# Pairing a minibinder with the edge of a UPF0280 protein

An isoleucine sits on an exposed strand of this bacterial UPF0280 family protein, its backbone available for hydrogen bonding. Alongside runs a helical surface rich in leucine and valine.

The target sequence: MIEAGQVVGVGPMAAVAGALAEGVGSKLLALSEEVIVENGGDVFLKVSRPRKVAIYAGNSPLSMKVGIEVPAEVSIGVCTSSATVGPSVSFGQADAVCVVAKSAALADAAATALGNLVKAPEDIPRAISTAKGMSGVEGVVIIIGDKLGAWGKYPLVEV

The starting minibinder, 64 residues long: MYFNLRIYIKLEGVKEVKVNSKNSKVTRDGDTFTIELKGISENYEFQFIKTEDTLEQKIYPKKQ

Modelled complex:
């Protein structure tokens, strides 16, 4: 059986940070209409007005210069993986792979899997094509050096 | 498992949020509370104290 774990190509450990953010956030939404939970580079949020989520990409000149605008009134996961930032397990070279999905656990796992595909800017189109085939993934932004590729339902914005 | 959580939560009619963790920090700006937690796979209890009465509500996030 092909399941979500095989689709993203990583084990459950890759999704732990996103799942924790989502789990905490979902419980807190019983008490509030506006909740943002950040666990490192993994964000779960539901907000009452559109919010910009900036993308941290380490030493890239694009780091914290671009982000994704998430809509109001929808629970959304925005999770970022980096080969060059932090102690995460990665086999790629991307400074950031940021994935948007309704599930923060899915976004986290997808970001890791897609990050493993990007070893040079020339890999960006293939990584985006892969992201389009991942059920539940609604957007991706890939940053490597001064190069950026993006696809998805939500606007890429300046921060 | 080690994690760093930062929580922003809008709570109307709440004067204080308490967390049962030594490694927590709670700050407030208007109706928005910022809760910072550091930990290793623990159950956390959040107490929400209303402006006009005392109400204890507990939230237990599941360990992942």
């Amino acid at each position: 059986m092909i399941e979500a774990g095989q689709v993203v190509g990583v084990g459950p450990m890759a999704a732990v940070a996103g799942a924790l953010a989502e789990g905490v956030g979902s419980k807190l939404l019983a008490l509030s209409e506006e909740v943002i939970v950040e666990n490192g580079g993994d964000v779960f949020l539901k907000v009452s007005r559109p919010r910009k989520v900036a993308i941290y990409a380490g030493n890239s000149p694009l780091s914290m210069k671009v982000g994704i605008e998430v809509p109001a009134e929808v629970s959304i996961g925005v999770c970022t993986s980096s080969a060059t930032v932090g102690p995460s397990v990665s086999f790629g070279q991307a400074d950031a792979v940021c994935v948007v999905a309704k599930s923060a656990a899915l976004a986290d796992a997808a970001a890791t899997a897609l990050g493993n595909l990007v070893k040079a800017p020339e890999d960006i189109p293939r990584a985006i094509s892969t992201a389009k085939g991942m059920s539940g993934v609604e957007g991706v932004v890939i940053i490597i050096g001064d190069k950026l590729g993006a696809w998805g339902k939500y606007p890429l914005v300046e921060v | 498992m080690y994690f760093n959580l930062r929580i922003y939560i809008k709570l109307e009619g709440v004067k204080e949020v308490k967390v049962n963790s030594k490694n927590s920090k709670v700050t407030r700006d208007g109706d928005t509370f910022t809760i910072e937690l550091k930990g290793i796979s623990e159950n956390y209890e959040f107490q929400f104290i209303k402006t006009e009465d005392t109400l204890e509500q507990k939230i237990y996030p599941k360990k992942q």

The binder's first strand pairs with the target around that isoleucine, Ile36, and lays hydrophobic side chains against the helical surface. Each mutant is compared with the working design, the best so far, and every swap is in the binder. All structures and binding changes here are computed predictions, not measurements.

## The pairing strand and the loop after it

What does p.Ile9Tyr + p.Leu11Glu do? Ile9 nestles against the target's Leu28, Ser32 and Val35, while Leu11 rests on its Leu31. The modelled interface deteriorates sharply, and no reliable binding arrangement emerges. Tyrosine may be too bulky, or glutamate too polar for a leucine neighbor.

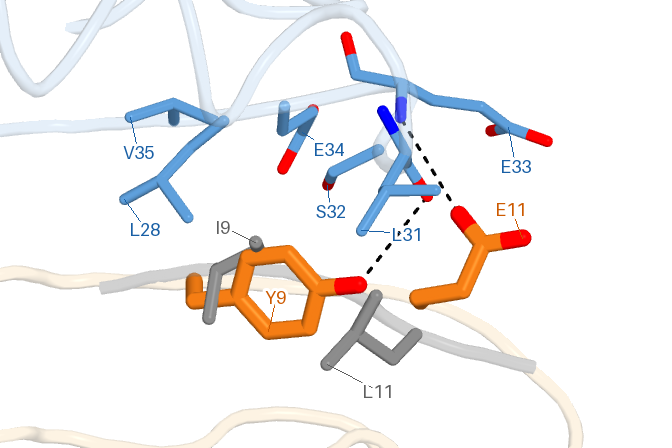
The site of p.Ile9Tyr + p.Leu11Glu near target Leu28, Leu31, Ser32 and Val35, with old side chains gray, new ones orange and target residues blue. Throughout, dashed lines are the polar contacts of just the one model drawn; only those that persist from model to model count as bonds in the text.

How about p.Met1Ile + p.Lys10Asn + p.Ile59Trp? Met1 touches target Val16, and Ile59 has no stable contact. Lys10 makes backbone hydrogen bonds with target Ser32 and Glu34 and lies against the latter. Predicted binding is reduced. The binder shifts, Ile1 leaves Val16, and Trp59 finds no partner. Asn10 keeps the hydrogen bonds but not the packing, so shorter reach at positions 1 and 10 may be the cost.

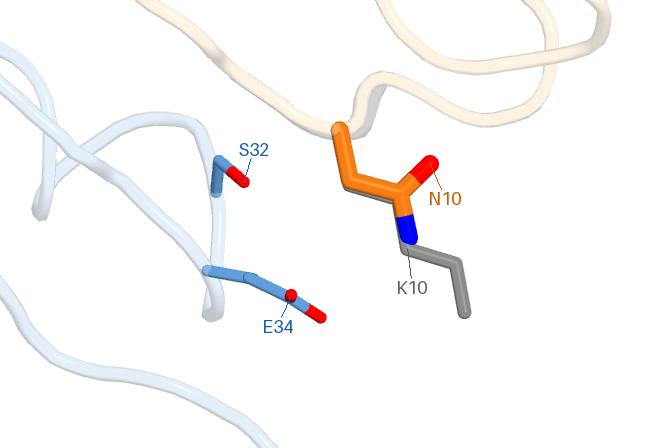
The p.Lys10Asn swap beside target Ser32 and Glu34.

Can p.Ile7Leu + p.Leu11Met + p.Ile59Val alter the fit? Ile7 meets the target's Val24, Leu28 and Val37, Leu11 meets its Leu31, and Ile59 is unengaged. The modelled interaction gets much weaker. Leu7 keeps the same partners, Met11 adds target Ser32 and Val59 reaches target Lys27, but binder Ile9 loses Ser32 and Val35. Subtle changes of shape may be unseating the strand.

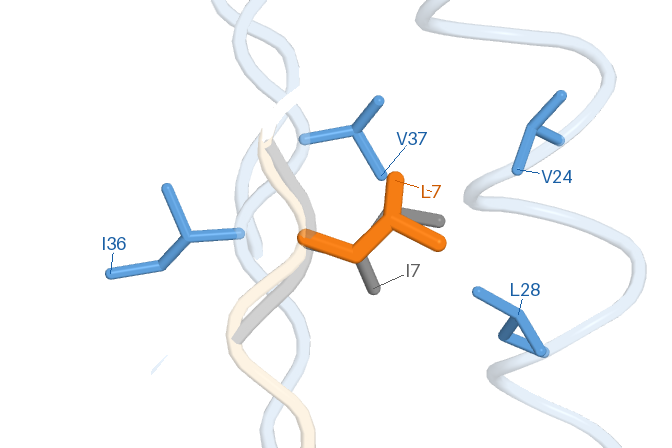
The p.Ile7Leu swap among target Val24, Leu28 and Val37.

What follows from p.Tyr8Phe + p.Leu11Met? Tyr8 pairs with the backbone of target Ile36 and leans on its side chain, while Leu11 covers target Leu31. Predicted binding is essentially unchanged. Both replacements keep those contacts, and in a shifted pose binder Arg6 forms a salt bridge with target Glu38. The tyrosine hydroxyl seems dispensable, and Met11 looks an unlikely sole cause of the previous drop.

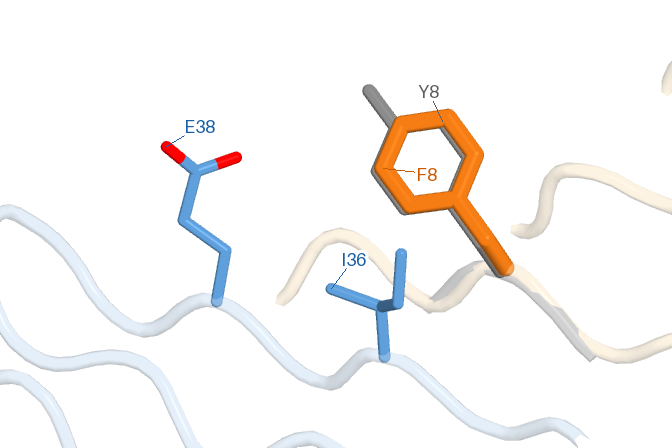
The p.Tyr8Phe swap near target Ile36 and Glu38, with the old binder overlaid on the new pose.

And p.Phe3Ile + p.Arg6Tyr + p.Ile9Tyr? Phe3 contacts target Leu20, Arg6 pairs with the backbone of target Glu38, and Ile9 sits by its Leu28, Ser32 and Val35. The calculation strongly disfavors this mutant and cannot place it with confidence. Both mutants carrying Tyr9 behave this way, which suggests crowding, though neither tests it alone.

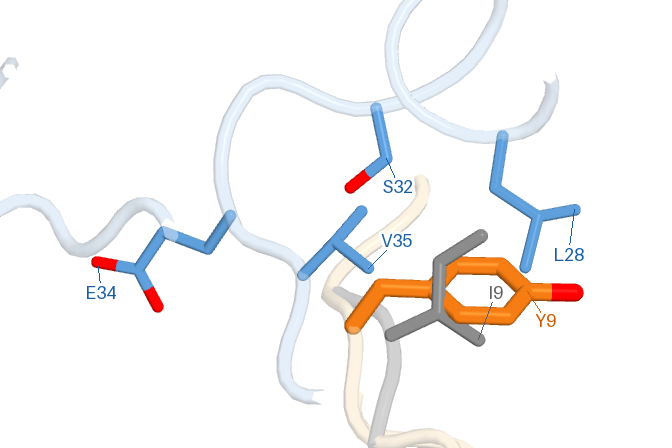
The site of p.Ile9Tyr by target Leu28, Ser32 and Val35.

Where does p.Leu11Lys + p.Lys58Phe lead? Leu11 rests on target Leu31, and Lys58 has no regular partner. The modelled interaction gets weaker. Phe58 makes no lasting contact, while Lys11 touches target Leu31 and Ser32 and hydrogen-bonds to the Leu31 backbone. Binder Tyr8 and Lys10 gain hydrogen bonds, but Lys10 loses its bond to Ser32, Ile9 loses Ser32 and Val35, and binder Glu12 nears target Glu33. Lost packing and charge repulsion may outweigh the gains.

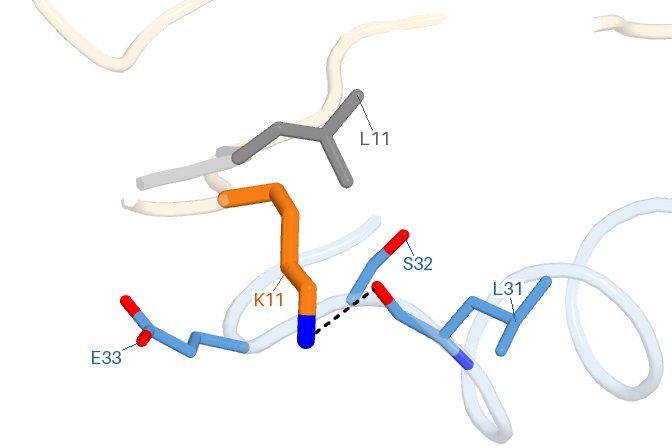
The p.Leu11Lys swap beside target Leu31, Ser32 and Glu33.

What comes of p.Ile9Leu + p.Gly13Ser? Ile9 fits against the target's Leu28, Ser32 and Val35, while Gly13 lies in a loop clear of the target. The pair is predicted to destabilize the complex. Leu9 retains its partners and Ser13 gains none, but the binder moves, bringing its Leu11 onto target Ser32 and its Glu12 near target Glu33. Isoleucine's branching may suit the strand better, or the loop may need glycine's flexibility.

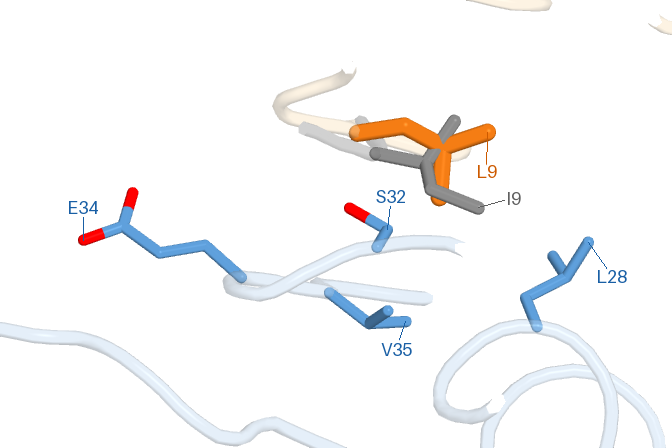
The p.Ile9Leu swap near target Leu28, Ser32 and Val35, with the old binder superimposed on the new pose.

## The binder's tail and the helical surface

Does p.Glu56Lys + p.Pro61Leu make a difference? Neither original residue, in the last strand and the tail beyond it, holds a steady contact. The modelled interface improves, and this becomes the working design. Leu61 now reaches target Leu20, and as the binder resettles, its Gln57 meets target Leu31 and its Ile59 meets target Leu28. Wider hydrophobic coverage is a plausible reason, though Lys56 could help without touching the target.

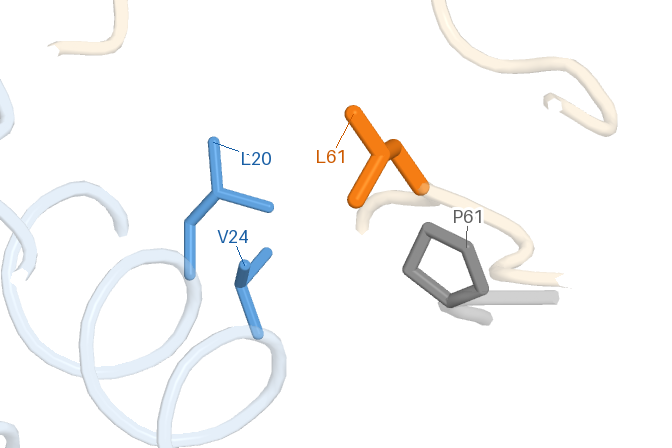
The p.Pro61Leu swap near target Leu20 and Val24, with the old binder overlaid on the new pose.

## Position 8 and the binder's fifth strand

How does p.Tyr8Lys + p.Phe46Leu fare? Tyr8 both pairs with and leans on target Ile36, while Phe46 has no consistent contact. Predicted binding stays about level. The pose shifts, Leu46 remains unengaged, and Lys8 keeps only the backbone bond, suggesting that the aromatic packing is expendable.

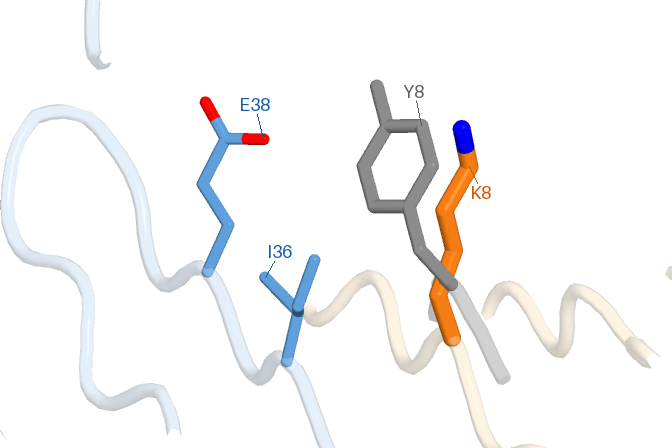
The p.Tyr8Lys swap beside target Ile36 and Glu38.

What about p.Tyr8Lys + p.Asn43Asp + p.Phe46Leu? Of the three original residues, only Tyr8 engages the target, at Ile36. The calculation shows no real preference. Lys8 again holds the backbone bond, and Asp43 and Leu46 find no partners. The binder shifts, its Phe3 and Leu5 leaving target Leu20 and its Gln57 leaving target Leu31. Why these losses cost so little is unclear.

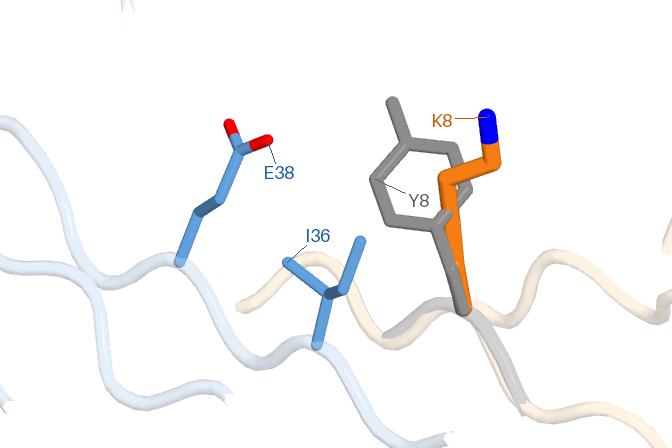
The p.Tyr8Lys swap in this triple mutant, near target Ile36 and Glu38.

And if the set is p.Tyr8Lys + p.Asn43Asp + p.Tyr44Phe? Tyr8 starts on target Ile36, with Asn43 and Tyr44 out of steady contact. The modelled interaction gets stronger, and all three swaps enter the working design. Asp43 and Phe44 stay off the target, and Lys8 keeps its backbone bond despite nearing the target's positively charged Arg51.

In the new pose, binder Phe46 and Phe48 settle on target Leu28, and binder Arg6 forms a salt bridge with target Glu38. Binder Gln57 and Ile59 give up packing on Leu31 and Leu28. The repositioning probably explains the gain, but this mutant differs from the previous one in both adding Phe44 and keeping Phe46, so neither earns sole credit.

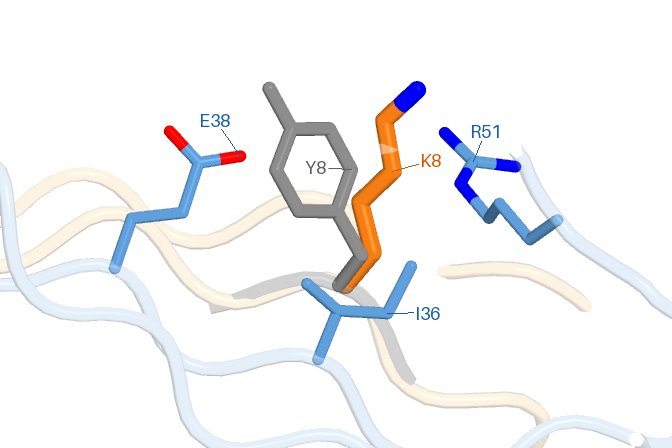
The p.Tyr8Lys swap with target Ile36, Glu38 and Arg51.

What happens with p.Glu12Lys + p.Gly39Asp + p.Phe46Leu? Phe46 now spans target Val24 and Leu28, while Glu12 and Gly39 lack stable partners. Predicted binding hardly moves. Leu46 keeps only Leu28, the new charges stay unengaged, and a shift lays binder Arg6 against target Glu38. A smaller hydrophobic residue apparently suffices at 46.

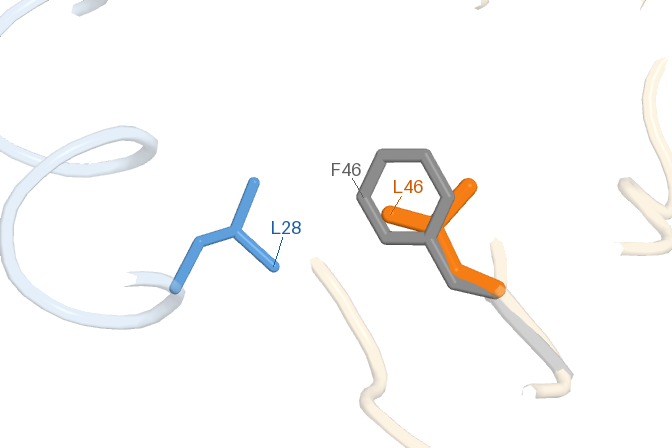
The p.Phe46Leu swap by target Leu28, with the old binder superimposed on the new pose.

Is p.Glu12Lys + p.Phe46Leu any different? Again Glu12 starts free and Phe46 bridges target Val24 and Leu28. The modelled interface is about as good as the working design's. The contacts change as in the previous mutant, implying that Asp39 matters little there.

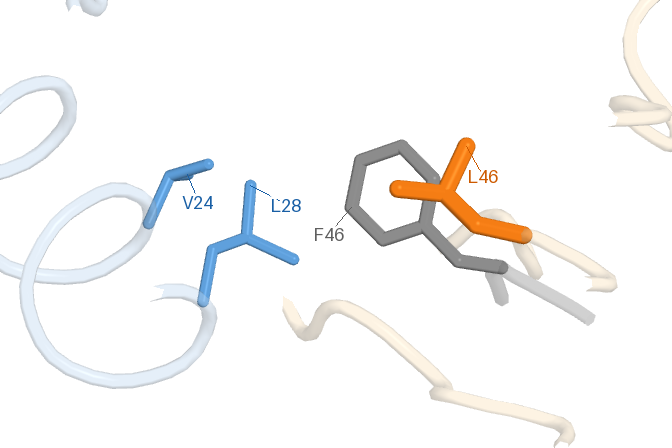
The p.Phe46Leu swap near target Val24 and Leu28.

## Side chains along the helix and strand edge

How does the complex respond to p.Phe3Glu + p.Lys10Arg + p.Phe48His? Phe3 covers target Val16 and Leu20, Phe48 covers its Leu28 and Leu31, and Lys10 engages its Ser32 and Glu34. Predicted binding is greatly reduced. Arg10 preserves lysine's contacts. Glu3 loses Val16 while hydrogen-bonding to target Asn39, His48 loses Leu28, and the shifted binder brings its Phe46 to Leu31. Polar groups on this greasy surface are the likeliest cause.

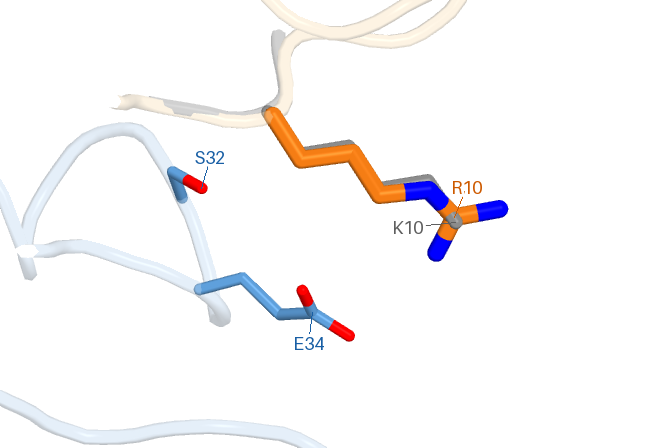
The p.Lys10Arg swap beside target Ser32 and Glu34.

What does p.Gly39Asp + p.Phe46Leu bring? Gly39 is clear of the target, and Phe46 lies on its Val24 and Leu28. The calculation rates this much like the working design. Asp39 stays unengaged, and Leu46 again holds just Leu28. Binder Arg6 trades its salt bridge for packing on target Glu38, and binder Ile59 leaves target Lys27, so neither lost contact appears essential.

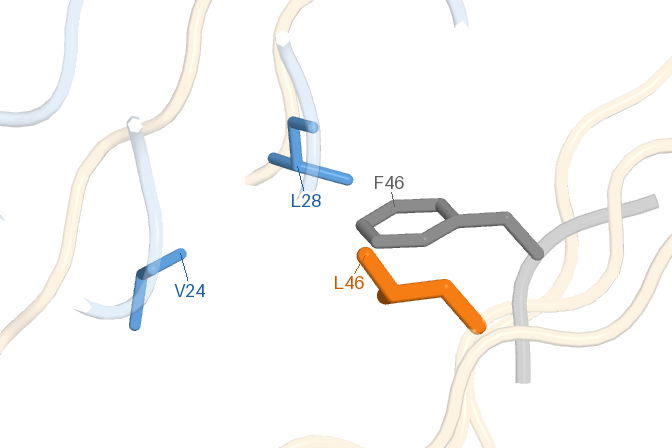
The p.Phe46Leu swap, made here alongside p.Gly39Asp, with target Val24 and Leu28.

Does p.Asn4Asp + p.Lys8Arg change things? Asn4 only grazes the target's Glu38, Asn39 and Gly40, while Lys8 pairs with its Ile36 near Arg51. Predicted binding is effectively unchanged. Both replacements keep those relationships, probably because one is peripheral and the other works through its backbone. Binder Arg6 loses its salt bridge with no evident penalty.

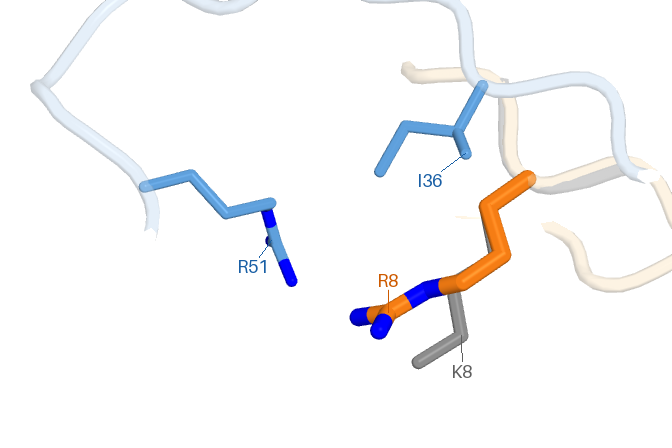
The p.Lys8Arg swap near target Ile36 and Arg51.

## What this target wants

The best design carries p.Tyr8Lys + p.Asn43Asp + p.Tyr44Phe + p.Glu56Lys + p.Pro61Leu. Its interface is modelled with confidence, and its predicted binding is far better than the start's.

Its sequence: MYFNLRIKIKLEGVKEVKVNSKNSKVTRDGDTFTIELKGISEDFEFQFIKTEDTLKQKIYLKKQ

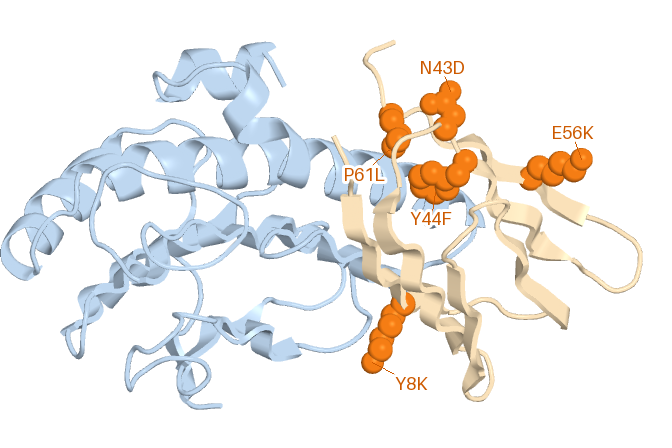
The final complex, with the target pale blue, the binder pale orange and the side chains that differ from the start as orange spheres.

The predictions favor a strand whose positions 6, 8 and 10 pair with the backbone of target Glu38, Ile36 and Glu34. Position 8 accepts aromatic or basic side chains, and a long one such as lysine seems to suit 10.

They also favor broad hydrophobic cover of the helical surface. Binder Phe3, Leu5 and Leu61 gather at target Leu20, isoleucines 7 and 9 and phenylalanines 46 and 48 surround target Leu28, and binder Ile59 meets target Val24. Leucine can serve at 46, and leucine or methionine at 11, against target Leu31.

Although the swaps never come singly, the calculations argue against tyrosine at 9, leucine at 7 or 9, and polar or charged residues at 3, 11 and 48. They give no sign that extra hydrogen bonds can make up for lost hydrophobic fit.